# Designing a minibinder for an endonuclease associated protein

The target is an endonuclease associated protein from Haloferacaceae.

Target sequence: MSDPHRQLSVHSLDPAALGTGDDPLDLDAAAPPGTYALVFAVPETTIEVGALGACQFPAGGYVYVGSAFGSGGLRRVLRHRRVARGEHDARHWHVDYLGGHPDVELVEVICVTDRDAECAVASELGPPAIGGFGSSDCSCKAHLTRHRDAETAASTAVSAFRGEN

Starting binder sequence: NFNLTPEELKEFEDLKEDGKDDMEDFLKRYFRRGEKPSKEQMVKRLEGIGPNVSKKVMKAFIETVRKPLYKEAEKRAQ

Predicted structure:
């Protein structure tokens, strides 16, 4: 049985809507804390992921789960979009190398406000796609997971945030 | 006292803007458990930074974010 409060706070958004009048999170003016997921469409490719080196990415939909409890809150997803659009050159996190790759597309952003759901959602999404991708100092193990395609990745991630699995 | 060159200072400011929220988020998890992460764990959190970030800049960044948060955590524990 889903928690109605959890469902009301889950937002699945086209990245183009973030920070616009169509953004229910109002991220151009607000910085709510929460948990987020980034959904990428990834062709079969090899990407140099910082210190991890060359990583093989079978074609599919990929979900990266992160938390946003710092002072900038969920505005962090706007930075991820800037990287994905080629508008930000910094590569500080493993996800920057994936999202910033020219053949990879950010296709959906899923957010829940106020809940620290990173470990719960990551655990629901399955085993890690790439060993060591994301923070290795966290008890949750699967910050990046691979799914059949981006549509499946997005629907699976939404279900995980809503507790529908 | 990190004595950063102009290039290192630019790198520091770019890193500070991008990484402050992430390091804050990371440190708060340890504080919730009543713990302090080691220097190695904080460096590992930044492991996605490519070879263009010097150890000097990384150390300066960690200290800049760590000190105020540790002070705040100690005040709350009293």
């Amino acid at each position: 049985m889903s928690d109605p409060h959890r469902q009301l706070s889950v937002h699945s958004l086209d990245p183009a809507a973030l920070g616009t009048g169509d953004d229910p999170l109002d991220l151009d003016a607000a910085a709510p804390p929460g948990t987020y997921a980034l959904v990428f469409a990834v062709p079969e490719t090899t990407i140099e992921v910082g210190a991890l080196g060359a990583c093989q990415f079978p074609a599919g939909g990929y979900v990266y789960v992160g938390s946003a409890f710092g002072s900038g809150g969920l505005r962090r997803v706007l930075r991820h979009r800037r990287v994905a659009r080629g508008e930000h050159d910094a590569r500080h996190w493993h996800v920057d190398y994936l999202g910033g790759h020219p053949d990879v597309e950010l296709v959906e952003v899923i957010c829940v406000t106020d809940r620290d759901a990173e470990c719960a959602v990551a655990s629901e999404l399955g085993p890690p796609a790439i060993g060591g991708f994301g923070s290795s100092d966290c008890s949750c193990k699967a910050h990046l997971t691979r799914h059949r395609d981006a549509e499946t990745a997005a629907s699976t991630a939404v279900s995980a945030f809503r507790g529908e699995n | 006292n990190f004595n950063l060159t102009p290039e290192e200072l630019k790198e520091f400011e770019d890193l500070k803007e991008d990484g402050k929220d992430d390091m804050e988020d990371f440190l708060k998890r340890y504080f919730r458990r009543g713990e302090k992460p080691s220097k190695e764990q904080m460096v590992k959190r930044l492991e996605g930074i490519g070879p263009n970030v010097s150890k000097k800049v990384m150390k300066a960044f960690i200290e800049t974010v760590r000190k105020p948060l540790y002070k705040e955590a100690e005040k709350r524990a009293q």

All structures and outcomes here come from computational prediction, and none has been measured.

## The binder's first helix and the target's loops

The first mutant, Asp21Leu, gives a predicted loss. Asp21, in the binder's first helix, rests against target Gly70 and forms hydrogen bonds with Ser71 and the backbone of Gly72. Leucine is similar in size, but its side chain cannot make these bonds, which may be why the mutant cannot be placed reliably on the target. The starting sequence remains the working design.

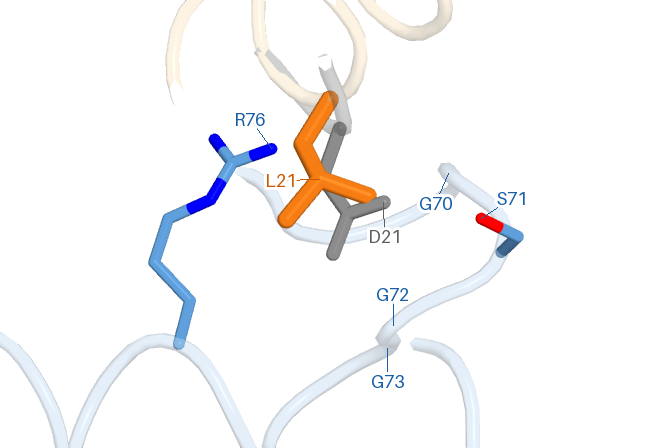
Asp21Leu near target Gly70, Ser71, Gly72 and Arg76, with the old side chain gray, the new one orange and target residues blue. Throughout, dashed lines are the polar contacts of just the one model drawn; the text counts only contacts that most of the models share.

Leu15Phe, earlier in the same helix, brings a large predicted gain. Both side chains lie against target His92, but a flat aromatic ring probably fits the histidine ring better than branched leucine does. Elsewhere, binder Arg45 gains a salt bridge to target Asp137, while binder Asp22 loses one to target Arg76. Phe15 enters the working design.

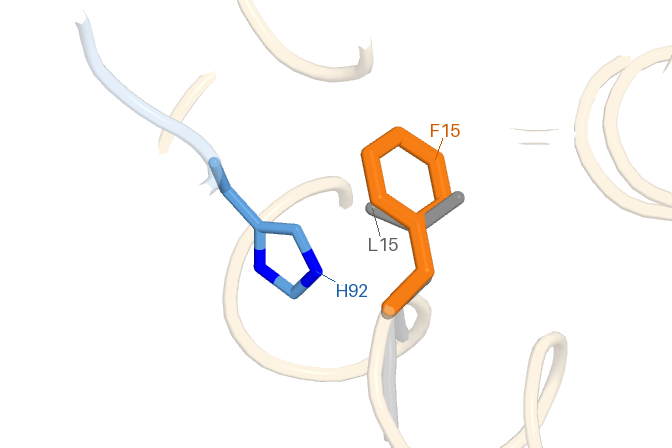
Leu15Phe beside target His92.

With Glu24Ile, the result is a large predicted loss. Glu24 hydrogen-bonds to both the side chain and the backbone of target Ser71, whereas isoleucine only leans on Gly70. New contacts elsewhere do not compensate, suggesting that this loop needs a polar partner here. Glu24 stays.

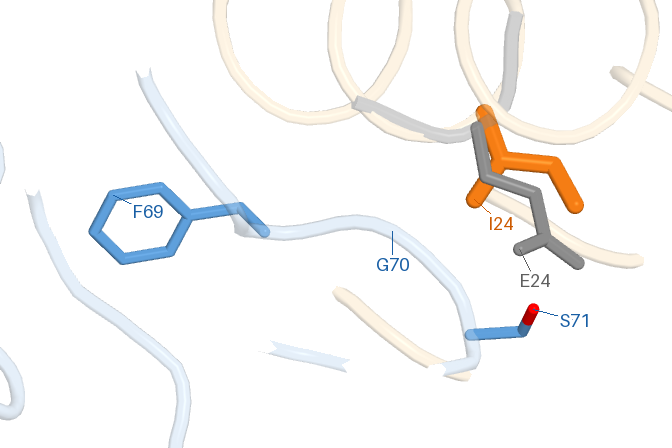
Glu24Ile with target Phe69, Gly70 and Ser71.

## Charged contacts around target Arg79 and Ser67

The double mutant Asp18Glu/Tyr30Lys shows a predicted loss and is set aside. Glutamate preserves the salt bridge from position 18 to target Arg79, but its hydrogen bond goes to His88 instead of His92. Farther along the helix, Tyr30 only grazes target Asp137, and lysine finds no lasting partner. The longer acid may fit less well, although the effects of the two edits cannot be separated.

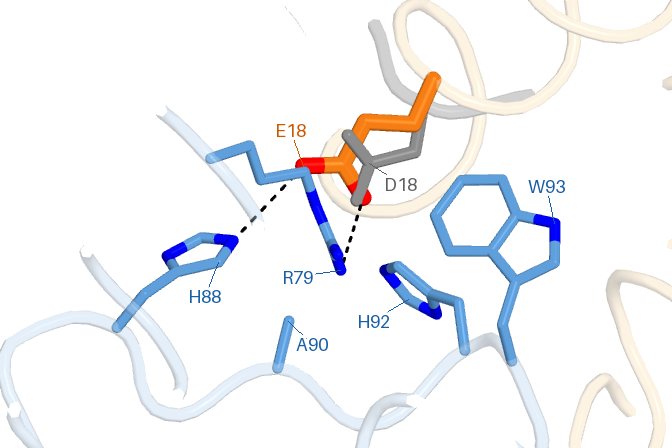
Asp18Glu among target Arg79, His88, His92 and Trp93.

Asp25Thr causes a large predicted loss. In the working design, Asp25 nestles against target Ser67 and Phe69, hydrogen-bonding to the serine and to the phenylalanine's backbone. With threonine, no convincing bound arrangement emerges. Its neutral, branched side chain probably cannot bridge these partners as a carboxylate does.

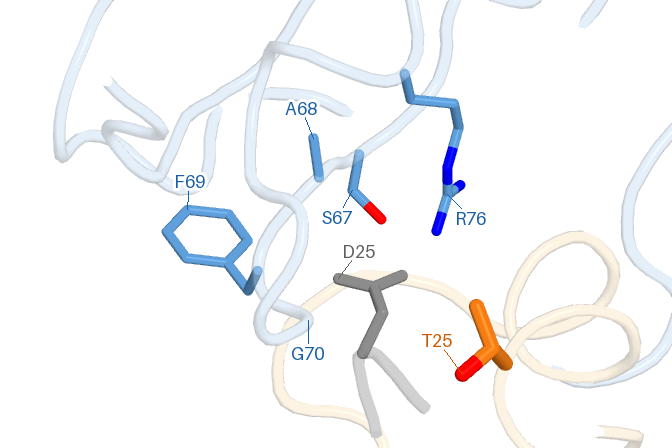
Asp25Thr laid onto the earlier design's pose, with target Ser67, Ala68, Phe69 and Arg76.

A large predicted loss also follows Asp18Asn. Asp18 sits against target His92 and Trp93 while pairing with Arg79, and the mutant's position on the target is uncertain. Because asparagine keeps nearly the same shape but removes the charge, the comparison points to the salt bridge as an important anchor. Both Asp18 and Asp25 are retained.

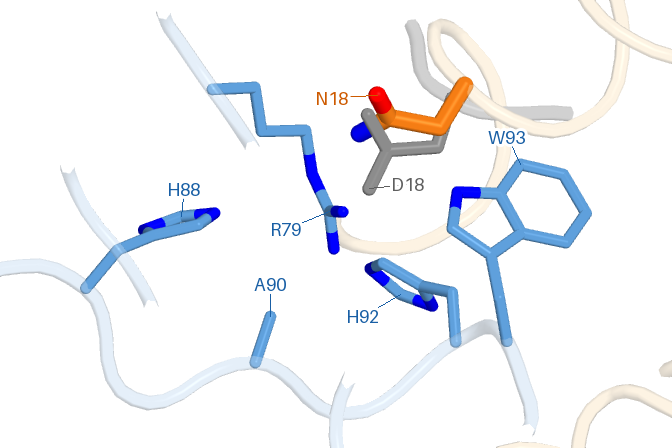
Asp18Asn among target Arg79, His88, His92 and Trp93.

Arg29Pro registers a predicted loss. Arginine reaches from the first helix to form salt bridges with target Asp116 and Glu118 and a hydrogen bond with Ser67. Proline maintains none of these. It also lacks the backbone NH used in helical hydrogen bonding, so local distortion may add to the cost.

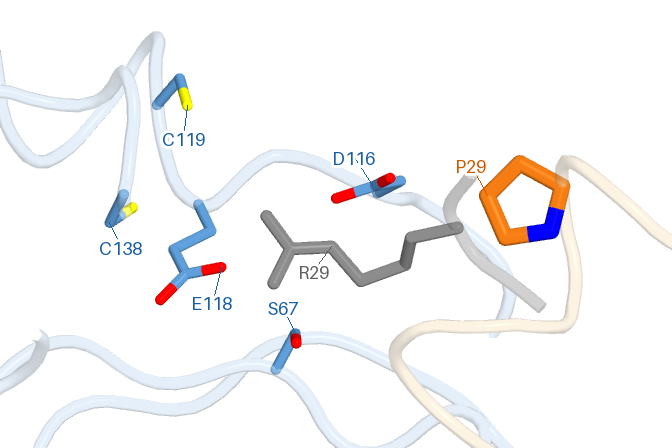
Arg29Pro facing target Ser67, Asp116 and Glu118.

## The flanks near target Trp93 and Phe69

For Asp14Asn, the outcome is a predicted loss. Either residue only brushes target His92. Elsewhere, binder Asp22 loses a hydrogen bond to target Trp93, and binder Ile49 gains a backbone bond to target His94. These contacts do not clearly explain the result, and the working design keeps Asp14.

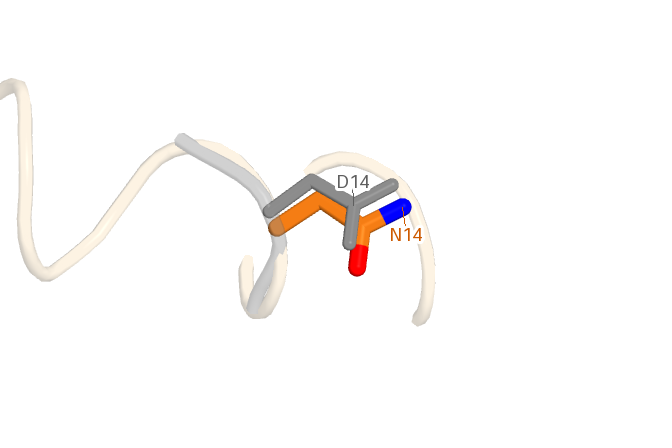
Asp14Asn, with no target residue close enough to be drawn.

Tyr30Ser/Ile49Leu leaves the prediction essentially unchanged. Serine gives up tyrosine's marginal contact with target Asp137. In the binder's second helix, Leu49 still lies against target Trp93, but trades isoleucine's contact with His92 for a backbone hydrogen bond to His94. The pair appears tolerated, though opposing effects could cancel, and this mutant is not carried forward.

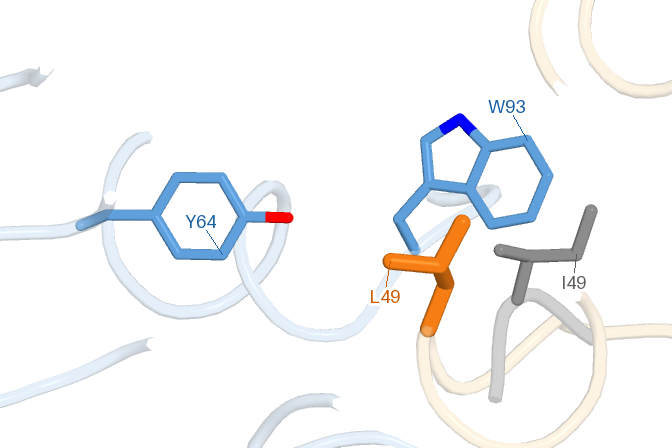
Ile49Leu near target Tyr64 and Trp93, with the old binder laid onto the new pose.

Arg29Lys/Ile49Val produces a predicted loss and is dropped. Lysine still reaches target Ser67 and Glu118 but misses Asp116, while valine makes much the same contacts as Leu49 in the previous mutant. Arginine's broad guanidinium group may be better at spanning two acids. That reading agrees with the proline result, but valine could share the responsibility.

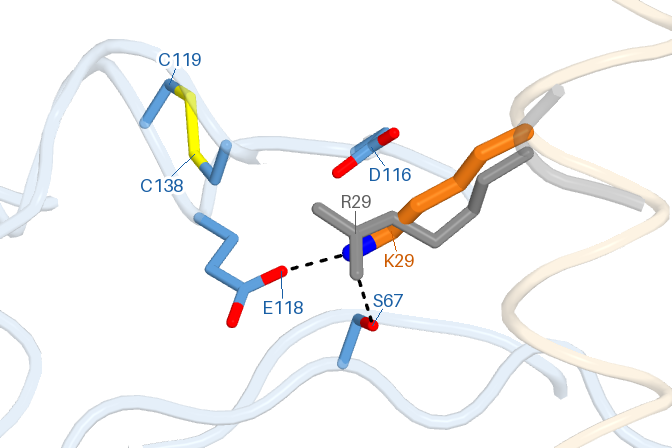
Arg29Lys facing target Ser67, Asp116 and Glu118.

Lys28Val/Tyr30Ser yields a predicted gain, and both edits join the working design. Valine gives up lysine's hydrogen bond to the backbone of target Phe69 but stays packed against that residue, while Ser30 has no persistent target contact. Nearby, binder Asp25 adds a hydrogen bond to the backbone of target Ala68. A compact nonpolar side chain may suit Phe69, but neither edit is tested alone, so the gain belongs to the pair.

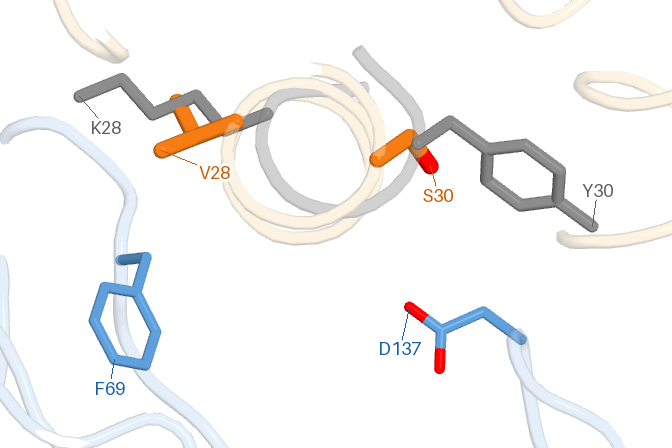
Lys28Val/Tyr30Ser with target Phe69 and Asp137.

## The middle of the binder's first helix

Asp21Glu is neutral in the prediction and is not adopted. In the working design, Asp21 now forms a salt bridge with target Arg76. Glutamate turns instead to Gly70 and the backbone of Gly72, and binder Asp22 takes over the bridge. Together with the leucine result, this suggests that polar or acidic character matters more here than exact length.

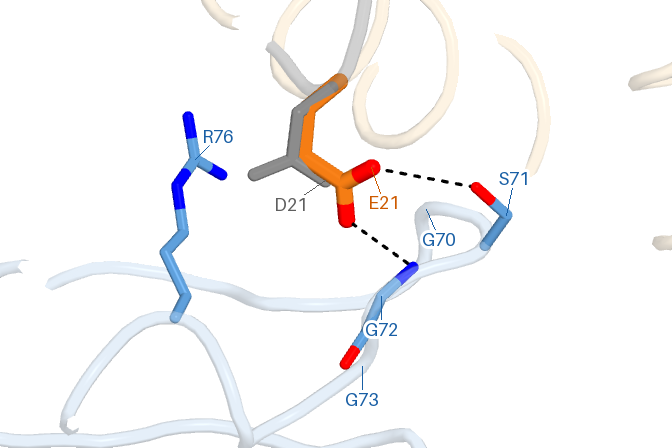
Asp21Glu near target Gly70, Ser71, Gly72 and Arg76.

Asp25Tyr leads to a large predicted loss. Asp25 now hydrogen-bonds to target Ser67 and the backbones of Ala68 and Phe69, whereas the tyrosine mutant has no dependable modelled placement. Small threonine and bulky tyrosine both fare badly despite their hydroxyl groups, so the site probably needs a compact carboxylate. Asp25 stays.

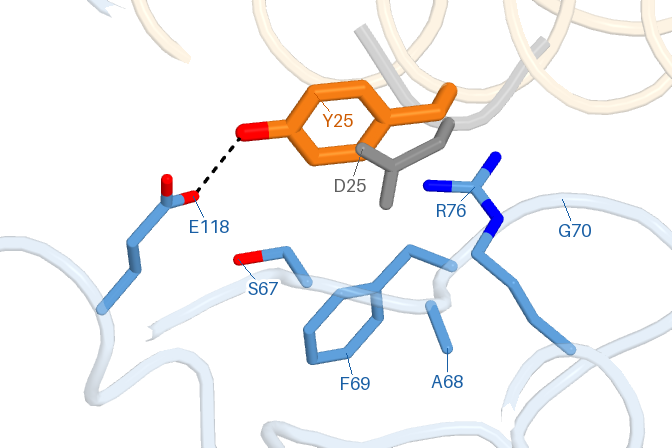
Asp25Tyr with target Ser67, Ala68, Phe69 and Glu118.

## Around target His92 and His94

Asp14Ser makes no appreciable predicted difference and is left out. Serine turns a glancing contact with target His92 into a hydrogen bond, so an added bond need not improve a design. Serine also removes the negative charge, which makes charge alone an unlikely explanation for the earlier loss with asparagine.

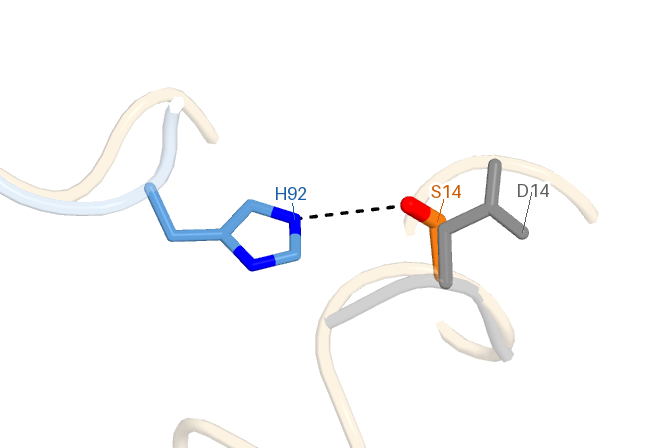
Asp14Ser beside target His92.

Gly50Gln, in the loop after the binder's second helix, delivers a predicted gain and is kept. Glycine scarcely reaches target His92 and His94, whereas glutamine settles against His94. Binder Pro51 also comes to rest on target Trp93, and binder Arg32 on target Phe69. The added side chain plausibly fills open space and helps seat the loop.

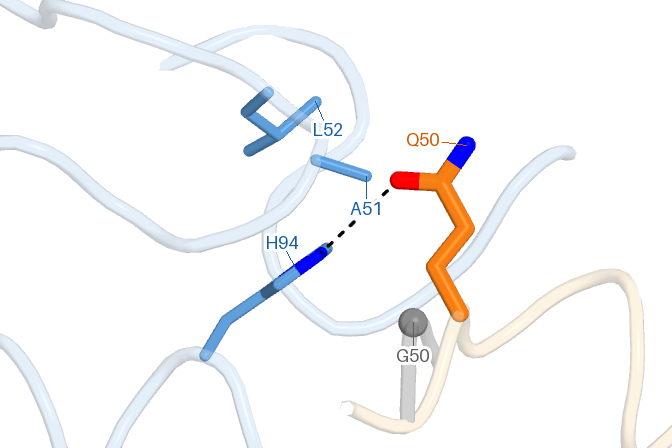
Gly50Gln with target Ala51, Leu52 and His94.

## The whole interface

The best design of the series carries Leu15Phe/Lys28Val/Tyr30Ser/Gly50Gln. It shows a large predicted gain over the start, and its interface is modelled with confidence.

Final binder sequence: NFNLTPEELKEFEDFKEDGKDDMEDFLVRSFRRGEKPSKEQMVKRLEGIQPNVSKKVMKAFIETVRKPLYKEAEKRAQ

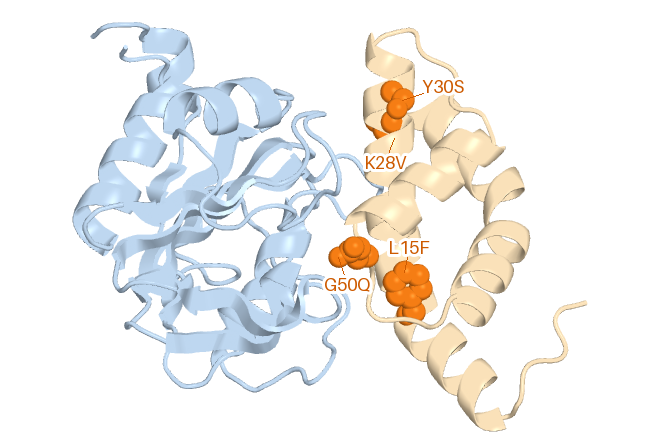
The final complex, with the target pale blue, the binder pale orange and side chains that differ from the start as orange spheres.

The predictions favor a binder whose first helix presents a row of acids. Asp18 pairs with target Arg79, Glu24 bonds to target Ser71, and Asp25 engages target Ser67 and the adjoining backbone. Position 21 accepts either aspartate or glutamate. Beyond this row, arginine appears best suited to position 29, where it faces target Asp116 and Glu118.

Around these polar contacts, the predictions favor packing against the target's rings: aromatic Phe15 on His92 and Trp93, isoleucine or leucine at position 49 on Trp93, and Gln50 on His94. Val28, against target Phe69, is favored in combination with Ser30.

The edits to avoid, by the same predictions, are those that remove the carboxylate at binder position 18 or 25, place an aliphatic side chain at 21 or 24, or introduce proline at 29 or asparagine at 14. Even glutamate at 18 and lysine at 29, which preserve charge, deserve caution, although each appears only in a double mutant.